Mutations in a minibinder against a Chondromyces STAS/SEC14 domain-containing protein

This site on the STAS/SEC14 domain-containing protein from Chondromyces mixes nonpolar valine, leucine and proline side chains with charged residues and exposed loop backbone. A binder has to cover the nonpolar surface while leaving the polar groups either solvated or paired.

Target sequence: MFLIKVDRIRALVLCTLWGRIELDEMRRFDTEFGDALTCLQGRNIRINADFRGLKPVAPQIAEILRRRQEHALDCGATKIAEVADSEVLSLQLTRIARESGADRITRRFPTDLAARVWLLDDQA

Starting 73-residue minibinder: QNIKIIAGVDYYLLGLELNYDTDLLSVEIRDEGGRTGTVYYTEDELERMFTFSEYEDEENPYVYKMRLKEEFQ

In silico complex, binder last:
């Protein structure tokens, strides 16, 4: 399952993925997330990705995440906050971020509050 | 290659992918001698039986090592 919200004022993309996500649902996420990034292209994009309750992913799902992390970098993303409660999923997410190059702007948090505080901190 | 996991020994974690049909994770590893192999565990088994540690090595792009806990040998 997934949900995407876009705050155009802050150039903030908030997405939530949870459960056992199937490929056809992930392709819908792929389209909607890509549209959000394109809409915000060139701005100081910040992304909050809430993965609490997401099961470990199959290879095709991981590849969509990798490609969209690359796309986010290309569109001007500067911070990615990941919220995760699974150690196994966190191992997958760390490798995906390394493969996309997004690891340099990504931090992972156990709670949504911690992620939001970091994500919206304008002090560079 | 077939790699037998030995408790207390570090292995490089090369990849981790879920098979939706079996609910097993395919865990690709490399030992210190450079041999690679794939082992299979459930998510619960990995979280319960192994410890994971981060590392950074300019010559080795892998992010984690994994170690089987002694009580599971």
């Amino acid at each position: 399952m997934f949900l995407i919200k876009v705050d155009r004022i802050r150039a903030l993309v908030l997405c939530t993925l949870w459960g056992r996500i199937e490929l056809d649902e992930m392709r819908r996420f792929d389209t909607e997330f890509g549209d959000a990034l394109t809409c915000l292209q060139g701005r100081n994009i910040r992304i909050n990705a809430d993965f609490r309750g997401l099961k470990p992913v199959a290879p095709q799902i991981a590849e969509i995440l990798r490609r969209r992390q690359e796309h986010a970098l290309d569109c001007g993303a500067t911070k990615i906050a990941e919220v995760a409660d699974s150690e196994v999923l966190s191992l997958q997410l760390t490798r995906i971020a390394r493969e996309s190059g997004a690891d340099r702007i990504t931090r992972r948090f156990p709670t949504d509050l911690a992620a939001r505080v970091w994500l919206l901190d304008d002090q560079a | 290659q077939n790699i037998k996991i030995i408790a207390g020994v570090d292995y490089y974690l090369l990849g981790l992918e879920l098979n939706y049909d079996t609910d097993l994770l395919s865990v690709e590893i490399r030992d210190e001698g450079g041999r690679t192999g794939t082992v299979y565990y459930t998510e619960d088994e990995l979280e319960r039986m192994f410890t994971f540690s981060e590392y950074e090595d300019e010559e080795n792009p892998y992010v984690y090592k994994m170690r089987l806990k002694e009580e599971f040998q």

All structures and binding outcomes here are computational predictions, and none has been measured. Target residues are labelled as such; all others belong to the binder. Each design is made from, and compared with, the best so far, called the reference, which is initially the starting minibinder.

(1) The design with E17D, D44E and V63L is predicted to bind better and becomes the reference. The shorter acid at strand position 17 still lies against target P59. Loop residue 63 keeps target R98 but leaves target T94, position 44 has no lasting contact, and L16 gains target V88. These small shifts do not identify the mutation responsible.

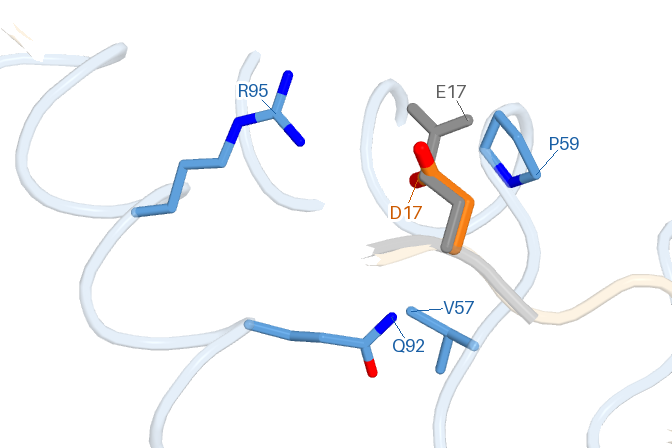
E17D near target V57, P59, Q92 and R95, with the old side chain gray, the new one orange and target residues blue. Dashes in these pictures mark polar contacts in a single prediction; the text counts only contacts that most of the models share.

(2) Together, L13V, D17E and L63A are predicted to be very harmful. No reliable complex emerges. Shortening the leucines may remove nonpolar contact with target L91 and R98, respectively, whereas E17 is already accommodated in the starting minibinder.

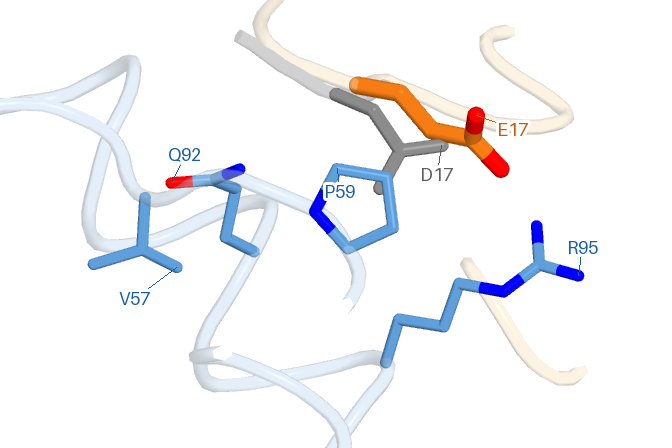
D17E near target V57, P59, Q92 and R95.

(3) N19D with Y64F is predicted to be helpful, and both are carried forward. F64 keeps a ring against target L91 and T94 without tyrosine's hydrogen bond to the latter, suggesting that the hydroxyl is dispensable. Position 19 has no persistent contact, and Y20 loses target E22. Neither mutation can be credited alone.

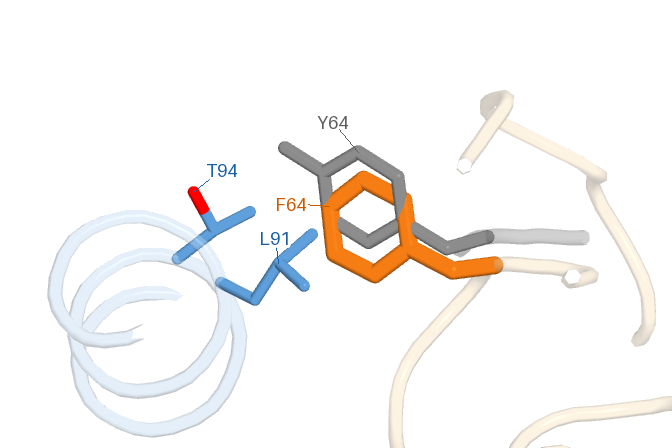
Y64F beside target L91 and T94.

(4) With L46F and F64Y, the design is predicted to bind worse. Helix residue L46 rests on target V88, whereas phenylalanine only grazes target V88 and L91, perhaps because the rigid ring fits poorly. Y64 retains its packing without recovering the hydrogen bond.

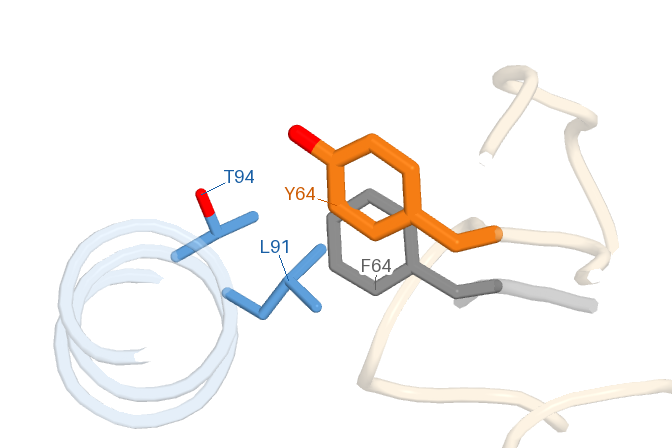
F64Y beside target L91 and T94.

(5) Combining E47H and F52V is predicted to be very harmful. Helix residue E47 lies against target E87 and V88 and hydrogen-bonds to their backbone; histidine offers only a hydrogen bond to target E87. The smaller V52 still reaches target L91, but L46 loses target V88, suggesting looser coverage of this target helix.

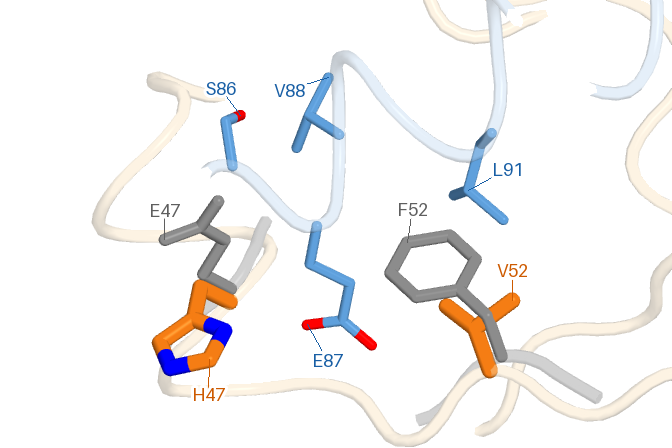
E47H and F52V near target S86, E87, V88 and L91.

(6) The design carrying D23E, E47D and F52L is predicted to bind far worse. It has no dependable placement. Although conservative, these mutations alter reach and shape, which may disturb the D23 salt bridge to target R20 and the fit against target E87, V88 and L91.

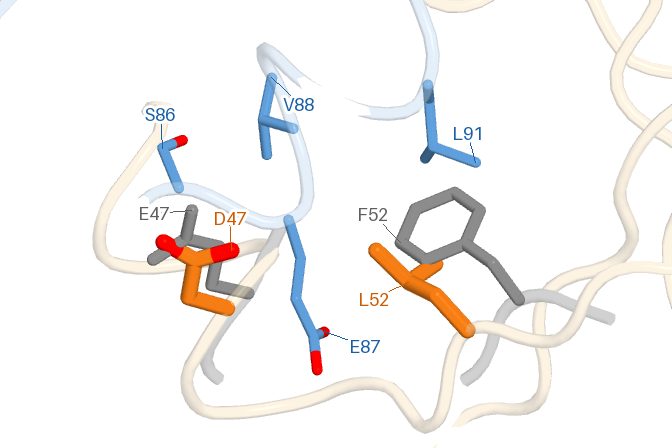
E47D and F52L near target S86, E87, V88 and L91.

(7) Y20K with E43D is predicted to be harmless but brings no gain, so the reference stays. Loop residue K20 keeps target A58 and pairs with target E22. Helix residue D43 retains its packing but exchanges a hydrogen bond to target S86 for a salt bridge to target K55. Desolvation costs may offset the new ion pairs.

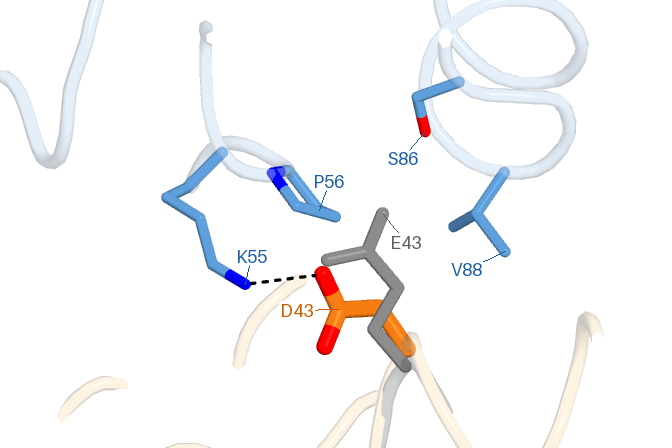
E43D near target K55, P56, S86 and V88.

(8) With T42S and Y62P, the design is predicted to bind better and becomes the reference. Neither new loop residue touches the target steadily, and the hydrogen bond and packing between Y62 and target R95 disappear. Contacts do not explain the gain, though proline may favorably restrict the loop.

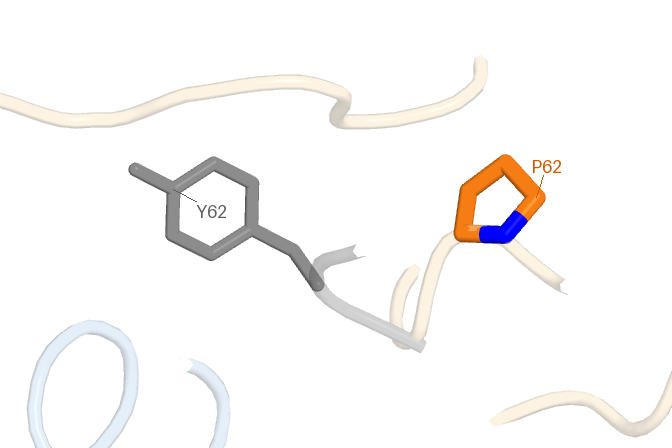
Y62P, with the old binder laid onto the new pose and no target residue close enough to draw.

(9) G15K, D17N and E43W are jointly predicted to be very harmful. The complex cannot be modelled reliably. In the reference, D17 forms a salt bridge with target R95, which G15 brushes. Removing the acid and adding lysine could cause repulsion, while tryptophan may crowd target P56 and V88.

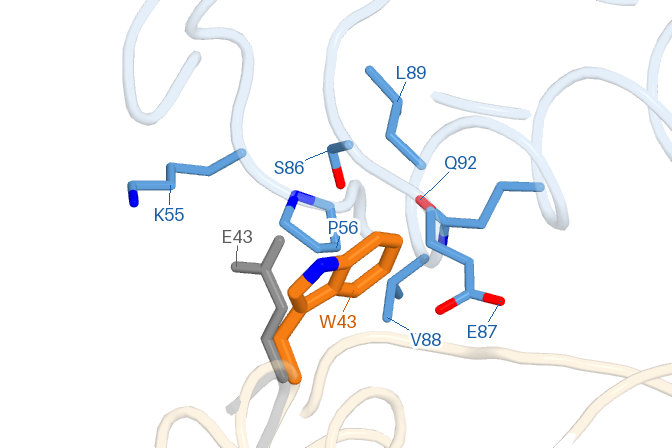
E43W, laid onto the earlier design's pose, near target K55, P56, S86 and V88.

(10) The Y20R and F52S design is predicted to bind far worse. Arginine pairs with target E22, while strand residue 52 trades packing against target L91 for a hydrogen bond to target E87. L16 also loses target L91. Since design 7 tolerates a cation at position 20, losing the F52 ring is the likelier cause.

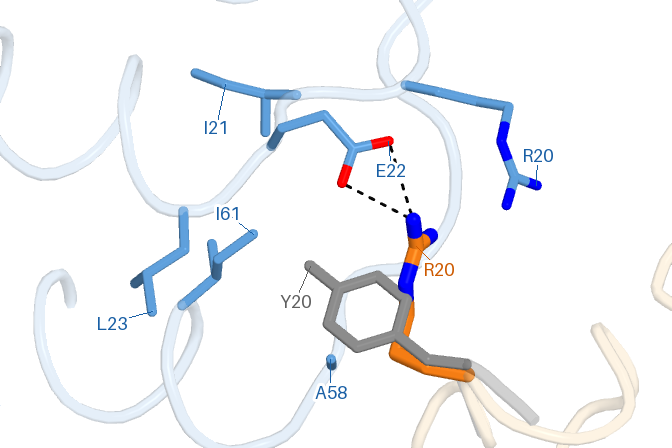
Y20R near target R20, I21, E22 and A58.

(11) The combination of D17T, L18V and E47H is predicted to be very harmful. T17 lacks the salt bridge to target R95, and H47 gives up target V88; either loss could contribute. Strand residue V18 preserves the backbone hydrogen bond with target V57, so that bond alone appears insufficient.

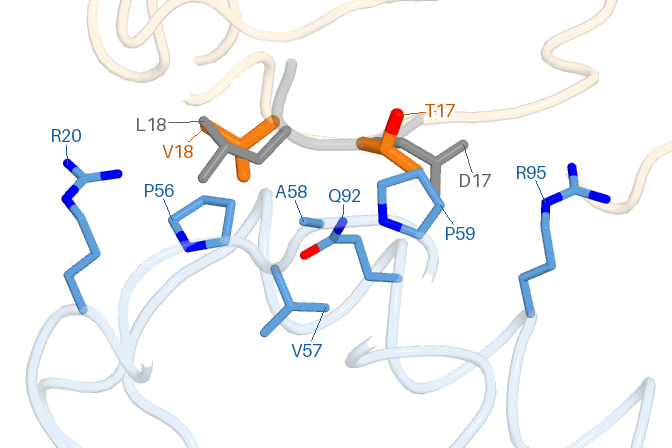
L18V and D17T near target P56, V57, A58, P59 and R95.

(12) With L18I, L25V and E43K, the binder is predicted to bind far worse. I18 loses the backbone pairing with target V57, and the shorter strand residue V25 leaves target V88 and scarcely reaches target P56. K43 drops the hydrogen bond to target S86 and may be repelled by target K55.

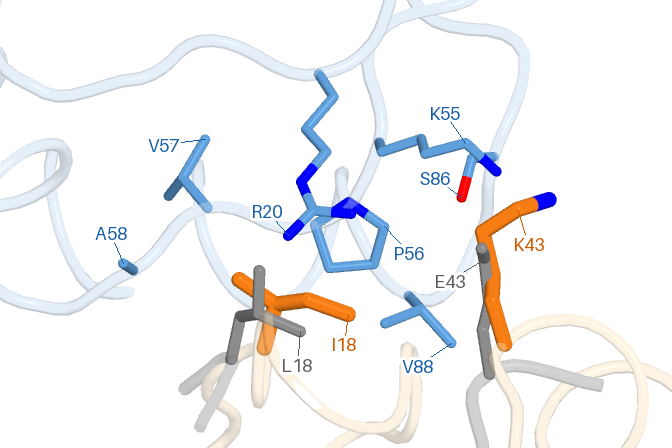
L18I and E43K near target K55, P56, V57, S86 and V88.

(13) D23A, L46F and F52N together are predicted to be very harmful. Alanine removes the salt bridge to target R20, while F46 still meets target V88. N52 hydrogen-bonds to target E87 and touches target L91, but a small amide probably covers that leucine poorly.

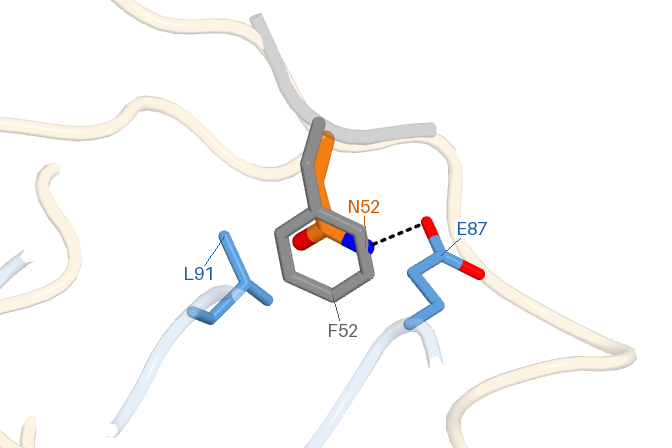
F52N beside target E87 and L91.

(14) The design with D17T, L25M and E43V is predicted to bind worse. All three positions keep their packing partners, but the salt bridge to target R95 and the hydrogen bond to target S86 vanish. The acids therefore seem to supply more than bulk.

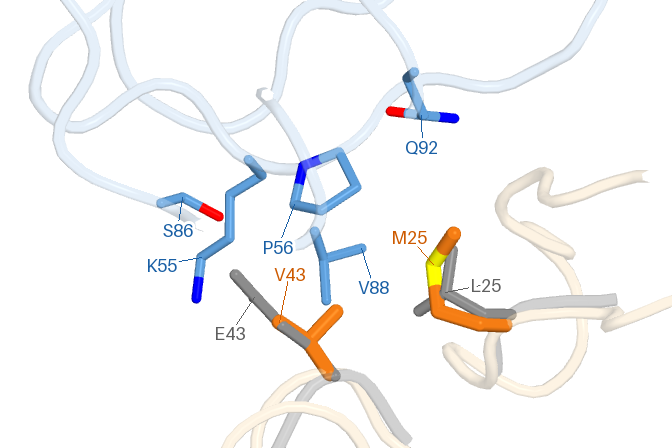
E43V and L25M near target K55, P56, S86 and V88.

(15) Pairing L18V with Y20F is predicted to be very harmful. F20 stays against target A58, while V18 loses that residue and the backbone hydrogen bond to target V57. Taken with designs 11 and 12, this suggests that β-branched side chains suit position 18 poorly, whether or not the bond survives.

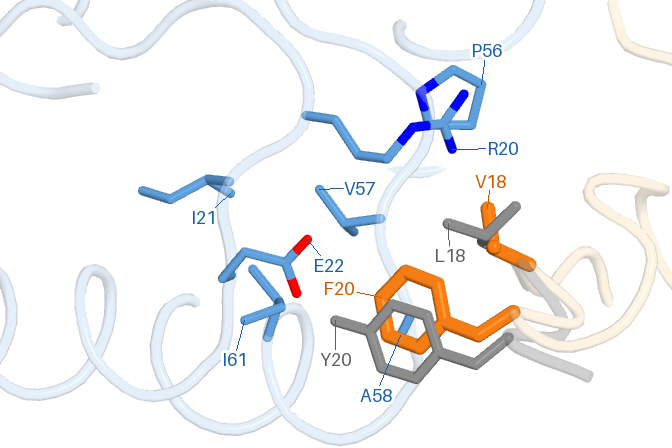
L18V and Y20F near target R20, P56, V57 and A58.

(16) F52I with L63W is predicted to be harmful. I52 still meets target L91, and W63 exchanges target T94 for target E99. E54 gains a salt bridge to target R98, but L46 loses target V88 and E47 approaches the like-charged target E87, which may outweigh it.

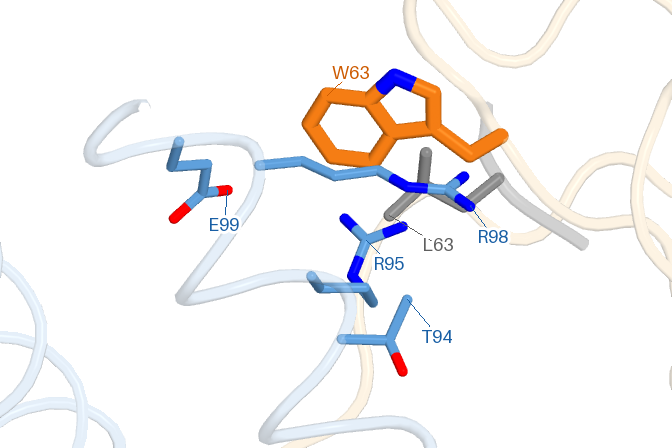
L63W near target T94, R95, R98 and E99.

(17) The design bearing L13Y, L18D and F64L is predicted to bind far worse. Y13 hydrogen-bonds to the backbone of target L91, but L64 only skims target L91 and T94. D18 keeps its backbone pairing while placing a charge against nonpolar target V57, a probable cost. The salt bridge from D23 to target R20 also disappears.

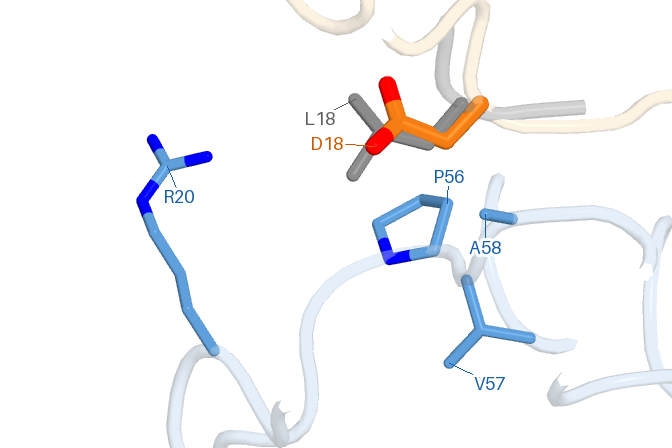
L18D near target R20, P56, V57 and A58.

(18) In combination, L18F, Y20F and L25K are predicted to be very harmful. No trustworthy binding mode results. Lysine may introduce charge where leucine covers target P56 and V88, and F18 may be too bulky beside target V57.

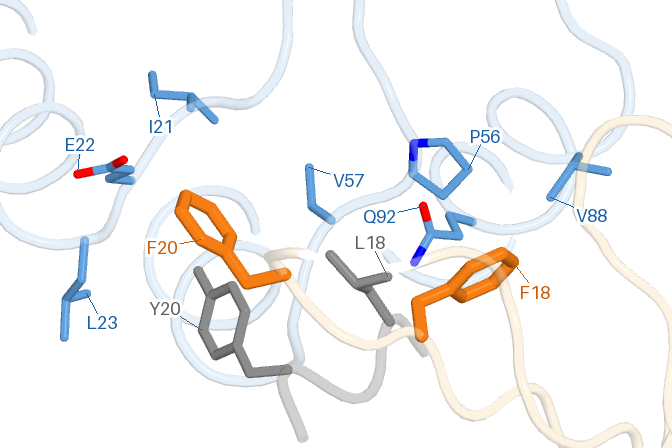
L18F and Y20F near target I21, E22, P56 and V57.

(19) With D17N, E43N and F64Y, the design is predicted to bind worse. The amides retain their packing but lose the polar links to target R95 and S86, and L16 leaves target L91. A restored hydrogen bond from Y64 to target T94 apparently does not compensate.

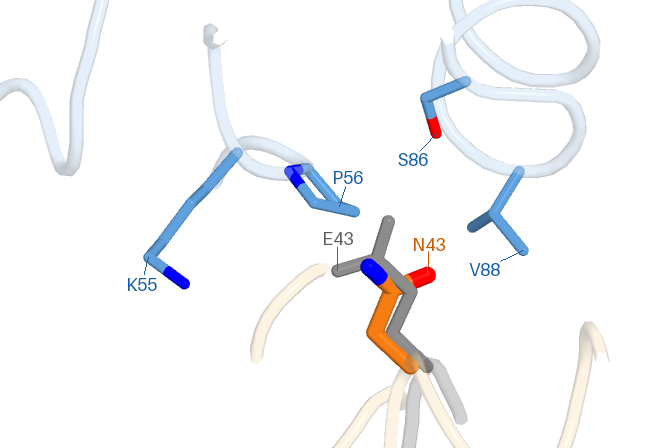
E43N near target K55, P56, S86 and V88.

Design 8 is the best overall and is predicted to bind far better than the starting minibinder, with a confidently modelled interface. It carries E17D, N19D, T42S, D44E, Y62P, V63L and Y64F.

Final sequence: QNIKIIAGVDYYLLGLDLDYDTDLLSVEIRDEGGRTGTVYYSEEELERMFTFSEYEDEENPPLFKMRLKEEFQ

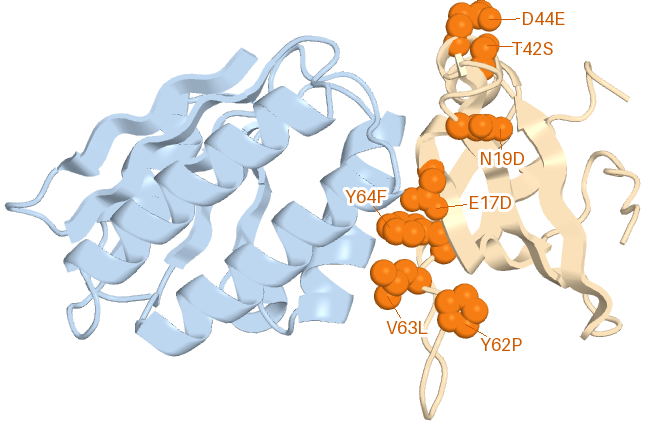
The final complex, with the target pale blue, the binder pale orange and side chains that differ from the start as orange spheres.

Because mutations always come in groups, preferences at single positions are inferences. The predictions favor nonpolar cover over target P56, V88 and L91, supplied by L16, L25, L46, F52 and F64, with L63 extending to target R98. They also favor leucine at position 18, whose backbone pairs with target V57, and possibly proline at loop position 62. Around this core they favor acids: D17 for target R95, D23 for target R20, E43 for target S86, and E47 lying along target E87 and V88.

The predictions disfavor β-branched, aromatic or charged residues at position 18, smaller or polar replacements for F52, shortened or charged side chains at position 25, phenylalanine at position 46, and removal of those acids. Added salt bridges and hydrogen bonds are not expected to make up for lost nonpolar fit.